# Designing a minibinder against LivF

The binder covers a patch of LivF built from several helices, a strand and neighbouring loops, where hydrophobic and aromatic side chains lie among charged ones. LivF is the ATP-binding protein of a high-affinity branched-chain amino acid transporter from Pseudomonadota.

Target sequence: MILQASKLVAYIEGAKVLREVDLDIRAGETVALIGRNGAGKTSLLRGIMGTLPLAQGSLLYQGQSLAAREAHARAGLGIGFAPEERRLIGKFTVIENMMVPAWACKLSAQQIRERLDLIYSVAPELEQLNHRLGGLLSGGQQKMVALGRALMAGENLVLLDEPFQGLAPALALRYADSLKTLRARKPDLAVLITESNPKLLQPMADRIVTIERGEIISEESSQ

Starting binder, 64 residues: QSSEERKERRRERIESQILRQKERFKRLERELKNADPPDKKEIRRKERKVLEKMLKLVFEYITV

Backbone model:
């Protein structure tokens, strides 16, 4: 198990947004978390990242509890994250945006080269954009850089929050193809992807997990 | 104003702090290149503190 979430409970402004959520993720497993907006998808990712306090339950990463670790320290554990709204630092170049997690994880020069080789195999267009400012990129390009940033940190687990949201259909398909390439190139990497529409994820996910009103309501093996 | 406007203002403030840390890091790198060996240890200590602060700020920025 890379990630083991058991009976997670969380509140936002007094409203219970996670209602005893159970979710286990194995090494190399791609899990699609599907639900409508407000169903608890982002709340669960924030619970894993430590930016939403958990009132109850346990959260283990590689068998160790995350509860004792501050949110920013969790990124140093090799957990990559791509938020729905890219959130590049506009005045950093593409390569600078991707290098921030390398500093956090204290990656060696060799590890950085390996991670960049992976990133450019998944998203070759990024290599020629490295010196461009993040704020000057198109929205689709920013999404790919945010994926690259997540992959720089993502040794064992990557969390992708609604990665297809706001993309034109051709770009969403390109992003989905990048995820298929990622799985082939780094088969031991676990990926948790949230989406409202499962269509693009069904052919690539190992499991489809449905969340509704803060509860897991179904789980299907898709392979 | 709205919750989204408050979040955007917060992100703008965090981004400004990130940029200040980046500029401080660049200054320290120039100092390191020009430093005599006895001084390099202190400059590297300062760089590590800048990177730690920048890391916290970037994490806050992307998770607002």
């Amino acid at each position: 198990m890379i990630l083991q979430a058991s009976k997670l409970v969380a509140y936002i402004e007094g409203a219970k947004v996670l209602r005893e959520v159970d979710l286990d993720i194995r090494a190399g497993e791609t899990v699609a978390l599907i639900g409508r907006n407000g169903a608890g998808k982002t709340s669960l990712l924030r619970g894993i990242m430590g930016t939403l306090p958990l009132a109850q339950g346990s959260l283990l990463y590689q068998g160790q509890s995350l509860a004792a670790r501050e949110a920013h320290a969790r990124a140093g554990l090799g957990i990559g994250f791509a938020p729905e709204e890219r959130r590049l630092i506009g005045k950093f170049t593409v390569i600078e945006n991707m290098m921030v997690p390398a500093w956090a994880c204290k990656l060696s020069a060799q590890q950085i080269r390996e991670r960049l080789d992976l990133i450019y195999s998944v998203a070759p267009e990024l290599e020629q954009l490295n010196h461009r400012l993040g704020g000057l990129l198109s929205g689709g390009q920013q999404k790919m850089v945010a994926l690259g940033r997540a992959l720089m940190a993502g040794e064992n687990l990557v969390l992708l929050d609604e990665p297809f949201q706001g993309l034109a259909p051709a770009l969403a398909l390109r992003y989905a193809d990048s995820l298929k390439t990622l799985r082939a190139r780094k088969p031991d990497l676990a990926v948790l992807i949230t989406e409202s529409n499962p269509k693009l994820l069904q052919p690539m996910a190992d499991r489809i997990v449905t969340i509704e009103r803060g509860e897991i309501i179904s789980e299907e093996s898709s392979q | 104003q709205s919750s989204e406007e408050r979040k955007e203002r917060r992100r703008e403030r965090i981004e400004s702090q990130i940029l200040r840390q980046k500029e401080r890091f660049k200054r320290l790198e120039r100092e390191l290149k020009n430093a005599d060996p006895p001084d390099k240890k202190e400059i590297r200590r300062k760089e590590r503190k800048v990177l730690e602060k920048m890391l916290k700020l970037v994490f806050e920025y992307i998770t607002v």

All structures and effects here are computed, not measured, with each outcome resting on a model's assessment of the predicted interface. Every variant carries one binder mutation and is compared with the working design, the best so far.

## The helix 1 face and positions off the interface

Problem: The binder's Glu15, in helix 1, hydrogen-bonds to the backbone of target Gly90. What does Glu15 to Lys do?

Solution: It is predicted to diminish binding, and the model cannot place the binder reliably. Lysine cannot accept a hydrogen bond as glutamate does, and nearby target Lys91 may repel it.

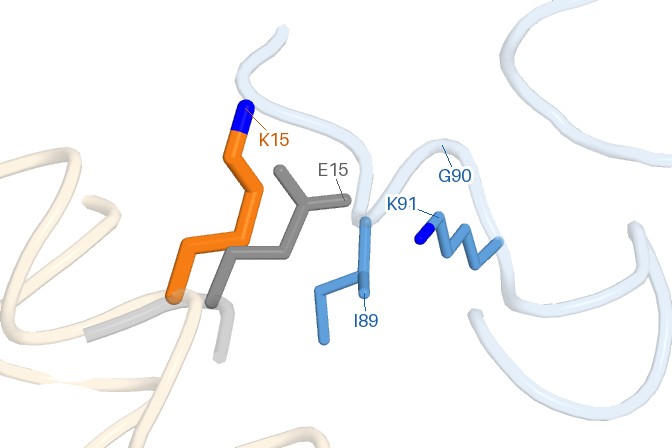
Glu15 to Lys beside target Ile89, Gly90 and Lys91, with the old side chain gray, the new one orange and target residues blue. Throughout, dashed lines are the polar contacts of just the one model drawn; the text goes by what most predictions agree on, which may be fewer bonds.

Problem: Asn34, also in helix 1, has no consistent contact with LivF. Does Asn34 to Thr matter?

Solution: The variant ranks about level and is not kept. Threonine also stays clear of the target, which probably explains the indifference.

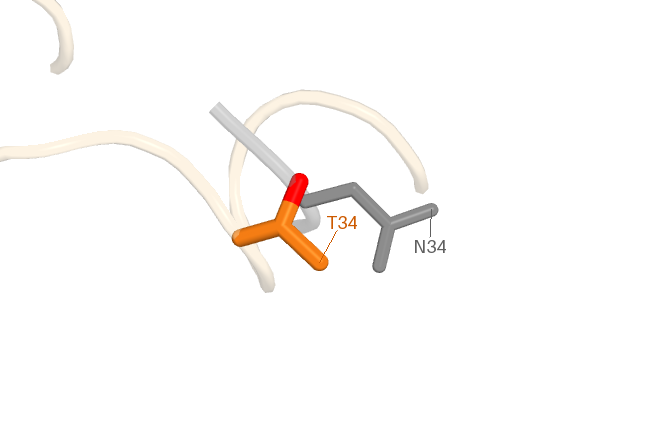
Asn34 to Thr, with no target residue close enough to draw.

## Helix 2 and the target's His72 and Arg87

Problem: Glu47, in helix 2, makes no lasting target contact. What follows from Glu47 to Gln?

Solution: Predicted binding is essentially unchanged. Glutamine finds no partner either, so the charge seems dispensable. Elsewhere, binder Phe59 trades target Thr51 for Ala75.

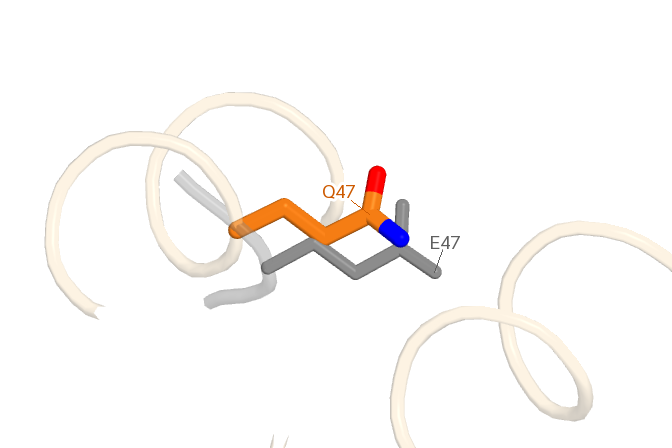
Glu47 to Gln, with no target residue within drawing range.

Problem: Lys56 rests against target His72. How does Lys56 to Pro fare?

Solution: It ranks about the same, although proline often disrupts helices. Position 56 loses its contact, while binder Leu55 gains one with target Trp103. The lysine's contact appears inessential, but the working design stays as it is.

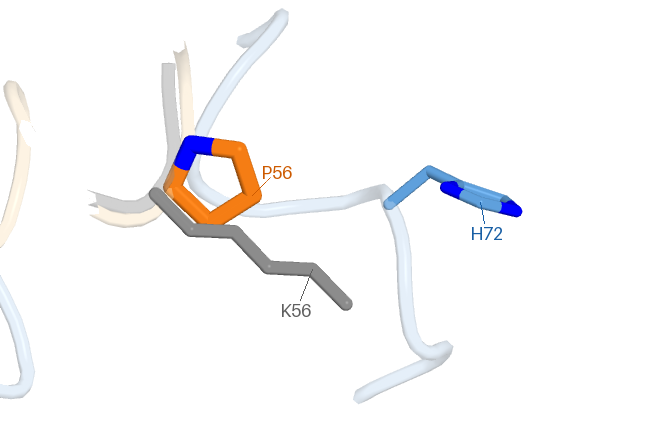
Lys56 to Pro near target His72.

Problem: Tyr61 lies against target Arg87 and Ile89 and hydrogen-bonds to the Leu88 backbone. What is the effect of Tyr61 to Leu?

Solution: The variant is expected to be a weaker binder. Leucine only grazes these three residues, probably because it lacks tyrosine's reach, and it has no hydroxyl for hydrogen bonding.

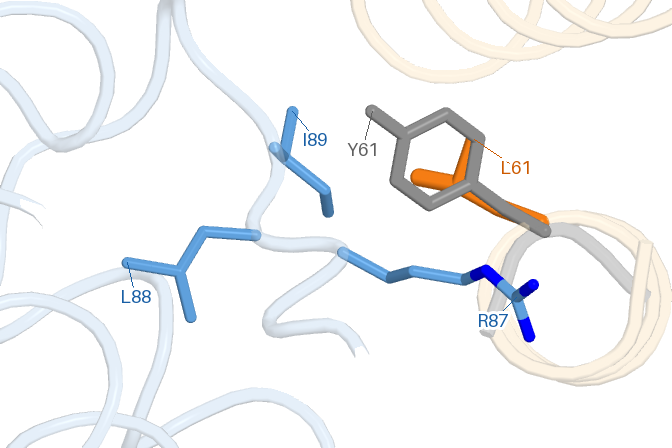
Tyr61 to Leu beside target Arg87, Leu88 and Ile89.

## Along the loop from Arg87 to Phe92

Problem: Leu19, in helix 1, nestles against target Lys91 and Phe92. What happens with Leu19 to Asp?

Solution: By the model, this variant is less likely to bind, and no dependable arrangement emerges. Despite the nearby positive charge, a short carboxylate probably makes a poor partner for the phenylalanine ring.

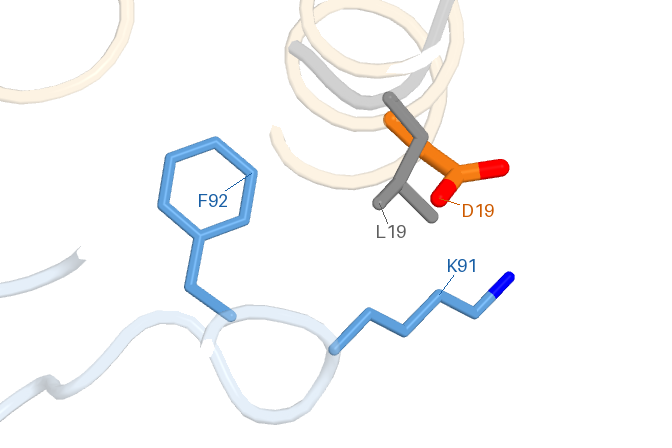
Leu19 to Asp beside target Lys91 and Phe92.

Problem: At the same contact with target Lys91 and Phe92, what does Leu19 to Lys do?

Solution: It is predicted to diminish binding sharply, again leaving the binder's placement uncertain. Lysine plausibly pays twice, bringing a charge to a nonpolar contact and facing a like charge on Lys91.

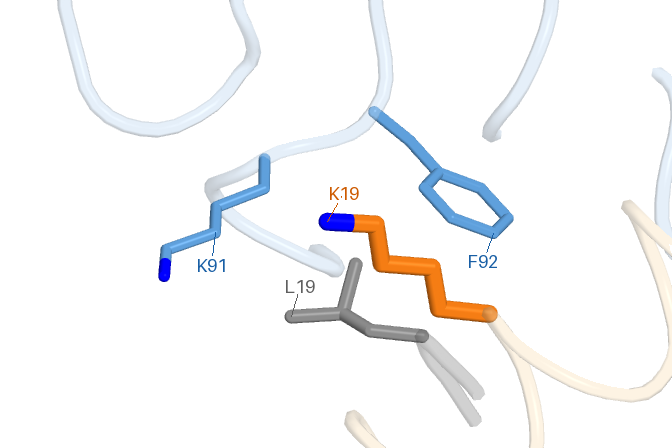
Leu19 to Lys next to target Lys91 and Phe92.

Problem: How does Leu19 to Asn, an uncharged replacement, fare against target Lys91 and Phe92?

Solution: It ranks lower. Asparagine hardly reaches either residue, suggesting that neutrality is not enough and the site needs hydrophobic surface.

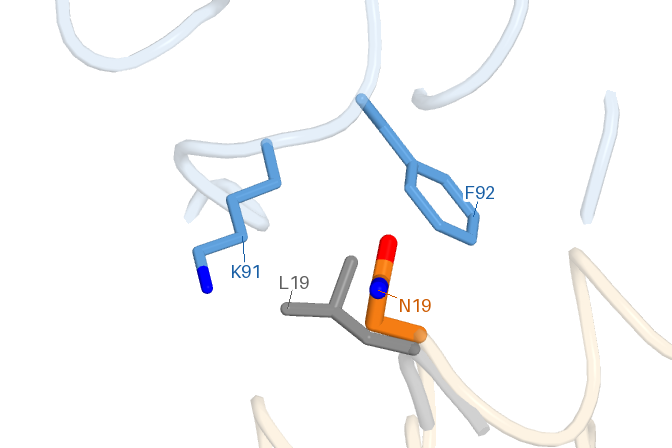
Leu19 to Asn near target Lys91 and Phe92.

Problem: Back in helix 2, Tyr61 meets target Arg87, Leu88 and Ile89. What comes of Tyr61 to Glu?

Solution: A much weaker binder is expected, and the model settles on no trustworthy complex. Glutamate could in principle pair with Arg87, but that apparently cannot replace the ring's broad packing surface.

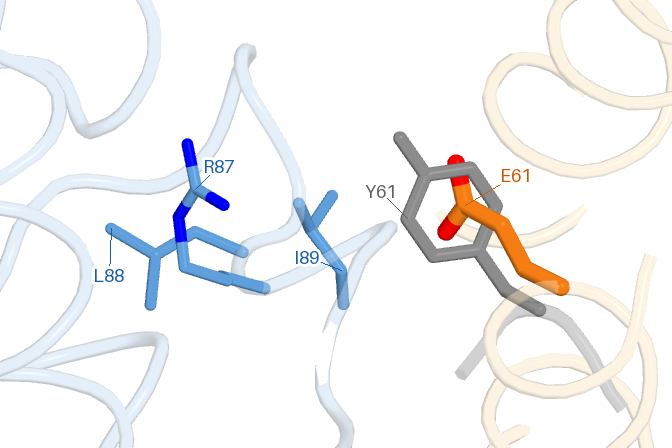
Tyr61 to Glu beside target Arg87, Leu88 and Ile89.

Problem: The working design still has Leu19 against target Lys91 and Phe92. What about Leu19 to Met?

Solution: The ranking hardly moves, so leucine stays. Methionine keeps both contacts, as might be expected of a nonpolar side chain of similar size.

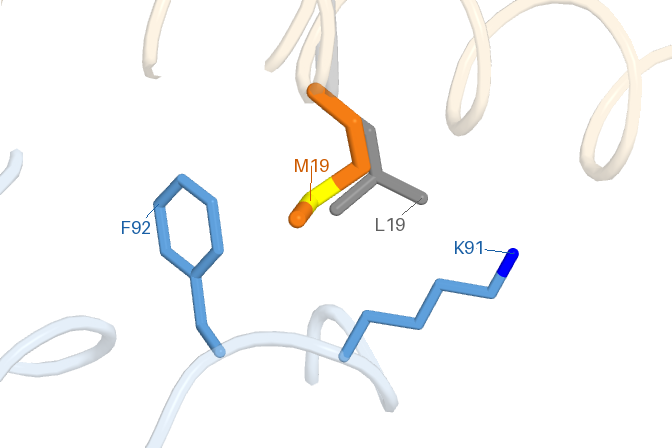
Leu19 to Met alongside target Lys91 and Phe92.

## Around the target's Val100 and His72

Problem: Val58, in helix 2, touches target Val100. What does Val58 to Leu change?

Solution: The mutation is predicted to boost binding and joins the working design. Leucine keeps Val100 and also reaches target Ile89 and Arg149, probably filling space that valine leaves empty. Other contacts shift too: binder Glu52 gains a hydrogen bond to target His72, while Tyr61 loses its packing against target Ile89.

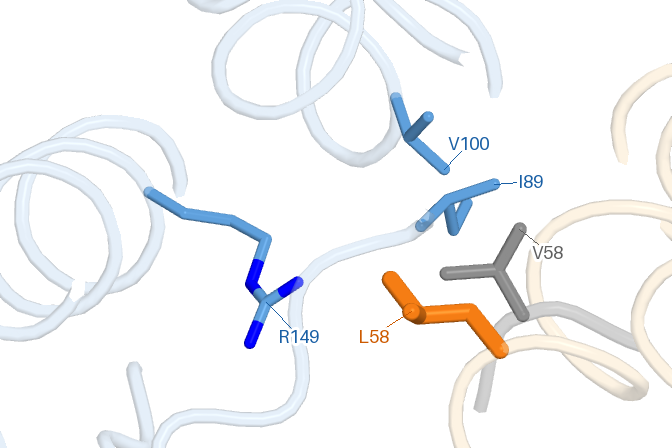
Val58 to Leu among target Ile89, Val100 and Arg149.

Problem: Leu58 now contacts target Ile89, Val100 and Arg149. How does Leu58 to Ile compare?

Solution: This variant ranks lower. Isoleucine retains Ile89 and Val100 but exchanges Arg149 for target Phe92. Like valine, it branches next to the backbone, so shape seems to matter here beyond size alone.

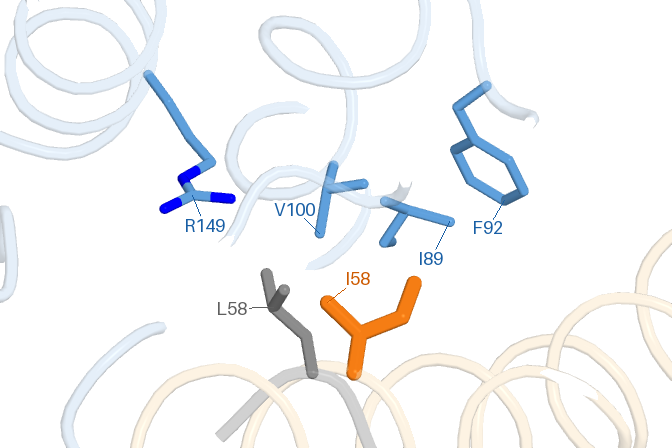
Leu58 to Ile among target Ile89, Phe92, Val100 and Arg149.

Problem: Lys56 still leans on target His72. What is the result of Lys56 to Ile?

Solution: The model finds the variant far less likely to bind. Isoleucine still touches His72, but binder Glu52 loses its packing and hydrogen bond with that residue. That loss may contribute, though the contacts do not really explain so large a drop where proline was tolerated earlier.

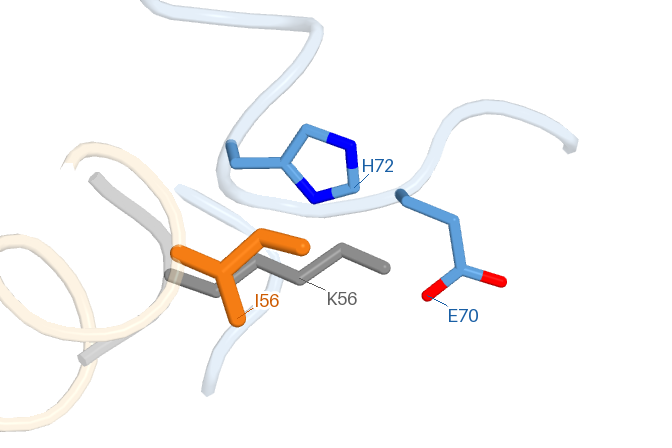
Lys56 to Ile near target Glu70 and His72.

## Helix 1 against the target's Gly90 to Glu96

Problem: Leu19 remains against target Lys91 and Phe92. What does Leu19 to Trp bring?

Solution: It is predicted to diminish binding. Tryptophan keeps both contacts, so the reason is not obvious. Its bulk may nudge the helices, since binder Glu15 now packs against target Ile89 and Glu52 stops packing against target His72.

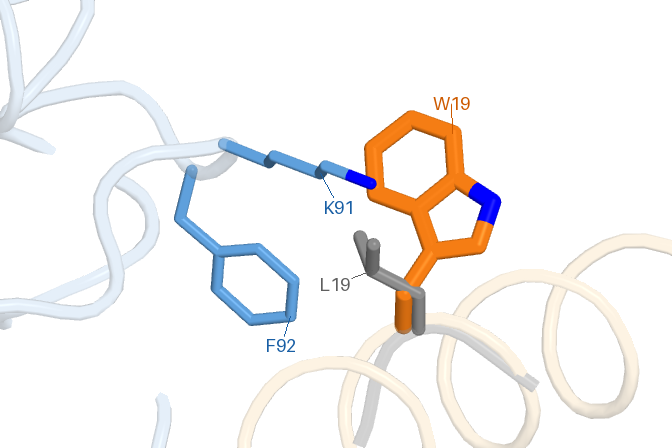
Leu19 to Trp beside target Lys91 and Phe92.

Problem: In the working design, Glu15 hydrogen-bonds to the backbone of both target Gly90 and Lys91. What happens with Glu15 to Ala?

Solution: The variant is expected to bind more weakly. Alanine merely brushes target Ile89. Together with the lysine result, this suggests that the carboxylate's hold on the loop backbone is what counts.

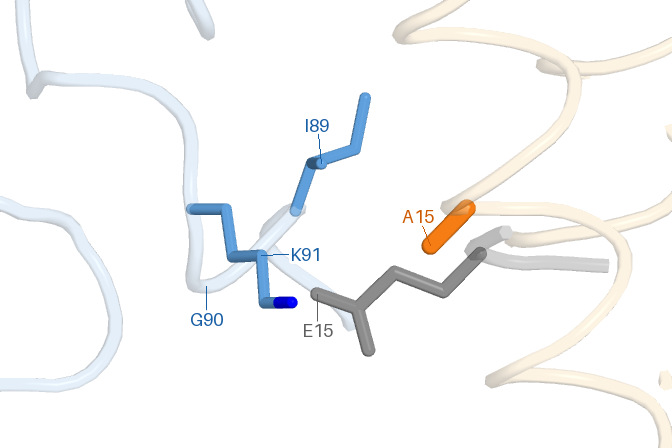
Glu15 to Ala near target Ile89, Gly90 and Lys91.

Problem: Lys22 lies on target Phe92 and forms a salt bridge with Glu96. How does Lys22 to Phe fare?

Solution: It ranks higher and is carried forward. The salt bridge goes, but the ring packs against target Phe92, Glu96 and Trp103, and binder Phe25 now meets Trp103 too. This aromatic cluster probably outweighs an ion pair that must compete with water.

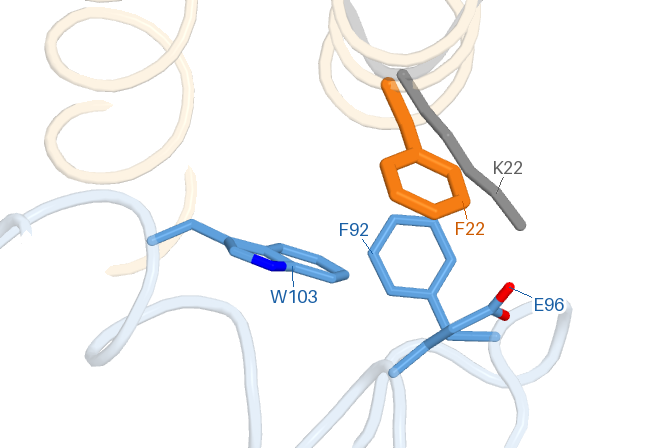
Lys22 to Phe among target Phe92, Glu96 and Trp103.

## Helix 2 against the target's Phe81 and Trp103

Problem: Ile62 sits against target Phe81, Pro83 and Arg87. What does Ile62 to Leu do?

Solution: Predicted binding falls steeply. Leucine keeps Phe81 and Pro83, but packing against Arg87 gives way to a hydrogen bond from the binder's backbone. Isoleucine's shape may fit better, although this modest rearrangement does not fully account for the size of the effect.

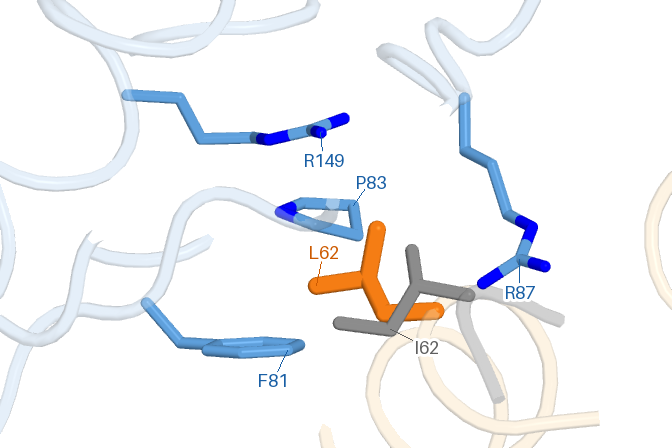
Ile62 to Leu among target Phe81, Pro83, Arg87 and Arg149.

Problem: Leu51 contacts target Trp103 and Ala104. What follows from Leu51 to Ala?

Solution: The variant is expected to be a stronger binder and becomes the working design. Alanine keeps both contacts. Binder Met54 gains target Trp103 and Leu55 gains Val100, while Met54 leaves Phe92 and Leu58 leaves Val100. The smaller side chain may let helix 2 settle more comfortably against the target.

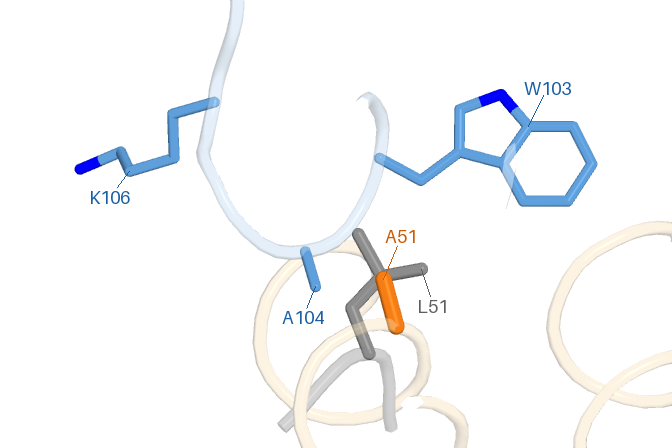
Leu51 to Ala near target Trp103, Ala104 and Lys106.

## What LivF wants from a binder

The best design combines Val58 to Leu, Lys22 to Phe and Leu51 to Ala. It ranks far above the start, and its interface is predicted with confidence.

Final binder: QSSEERKERRRERIESQILRQFERFKRLERELKNADPPDKKEIRRKERKVAEKMLKLLFEYITV

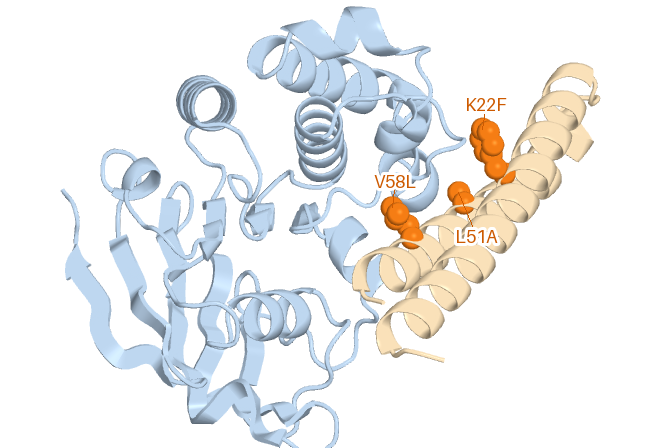
The whole final complex, with the target pale blue, the binder pale orange and side chains that differ from the start as orange spheres.

On binder helix 1, the predictions favor glutamate at 15 to hydrogen-bond with the target's Gly90 backbone, and a medium-sized hydrophobic residue, leucine or methionine, at 19 against Lys91 and Phe92. At 22 they favor phenylalanine, bridging the target's Phe92 and Trp103.

On helix 2, they favor a small alanine at 51 against the target's Trp103 and Ala104, leucine at 58 toward Ile89 and Arg149, tyrosine at 61 over Arg87, and isoleucine at 62 against Phe81 and Pro83. Binder Ile18, Leu55 and Phe59 add hydrophobic packing but are untested, while positions 34 and 47 tolerate the mutations tried.

The predictions argue against charged, polar or very bulky residues at 19, lysine or alanine at 15, isoleucine at 56, and leucine or glutamate at 61. They also treat leucine and isoleucine as distinct, preferring the first at 58 and the second at 62.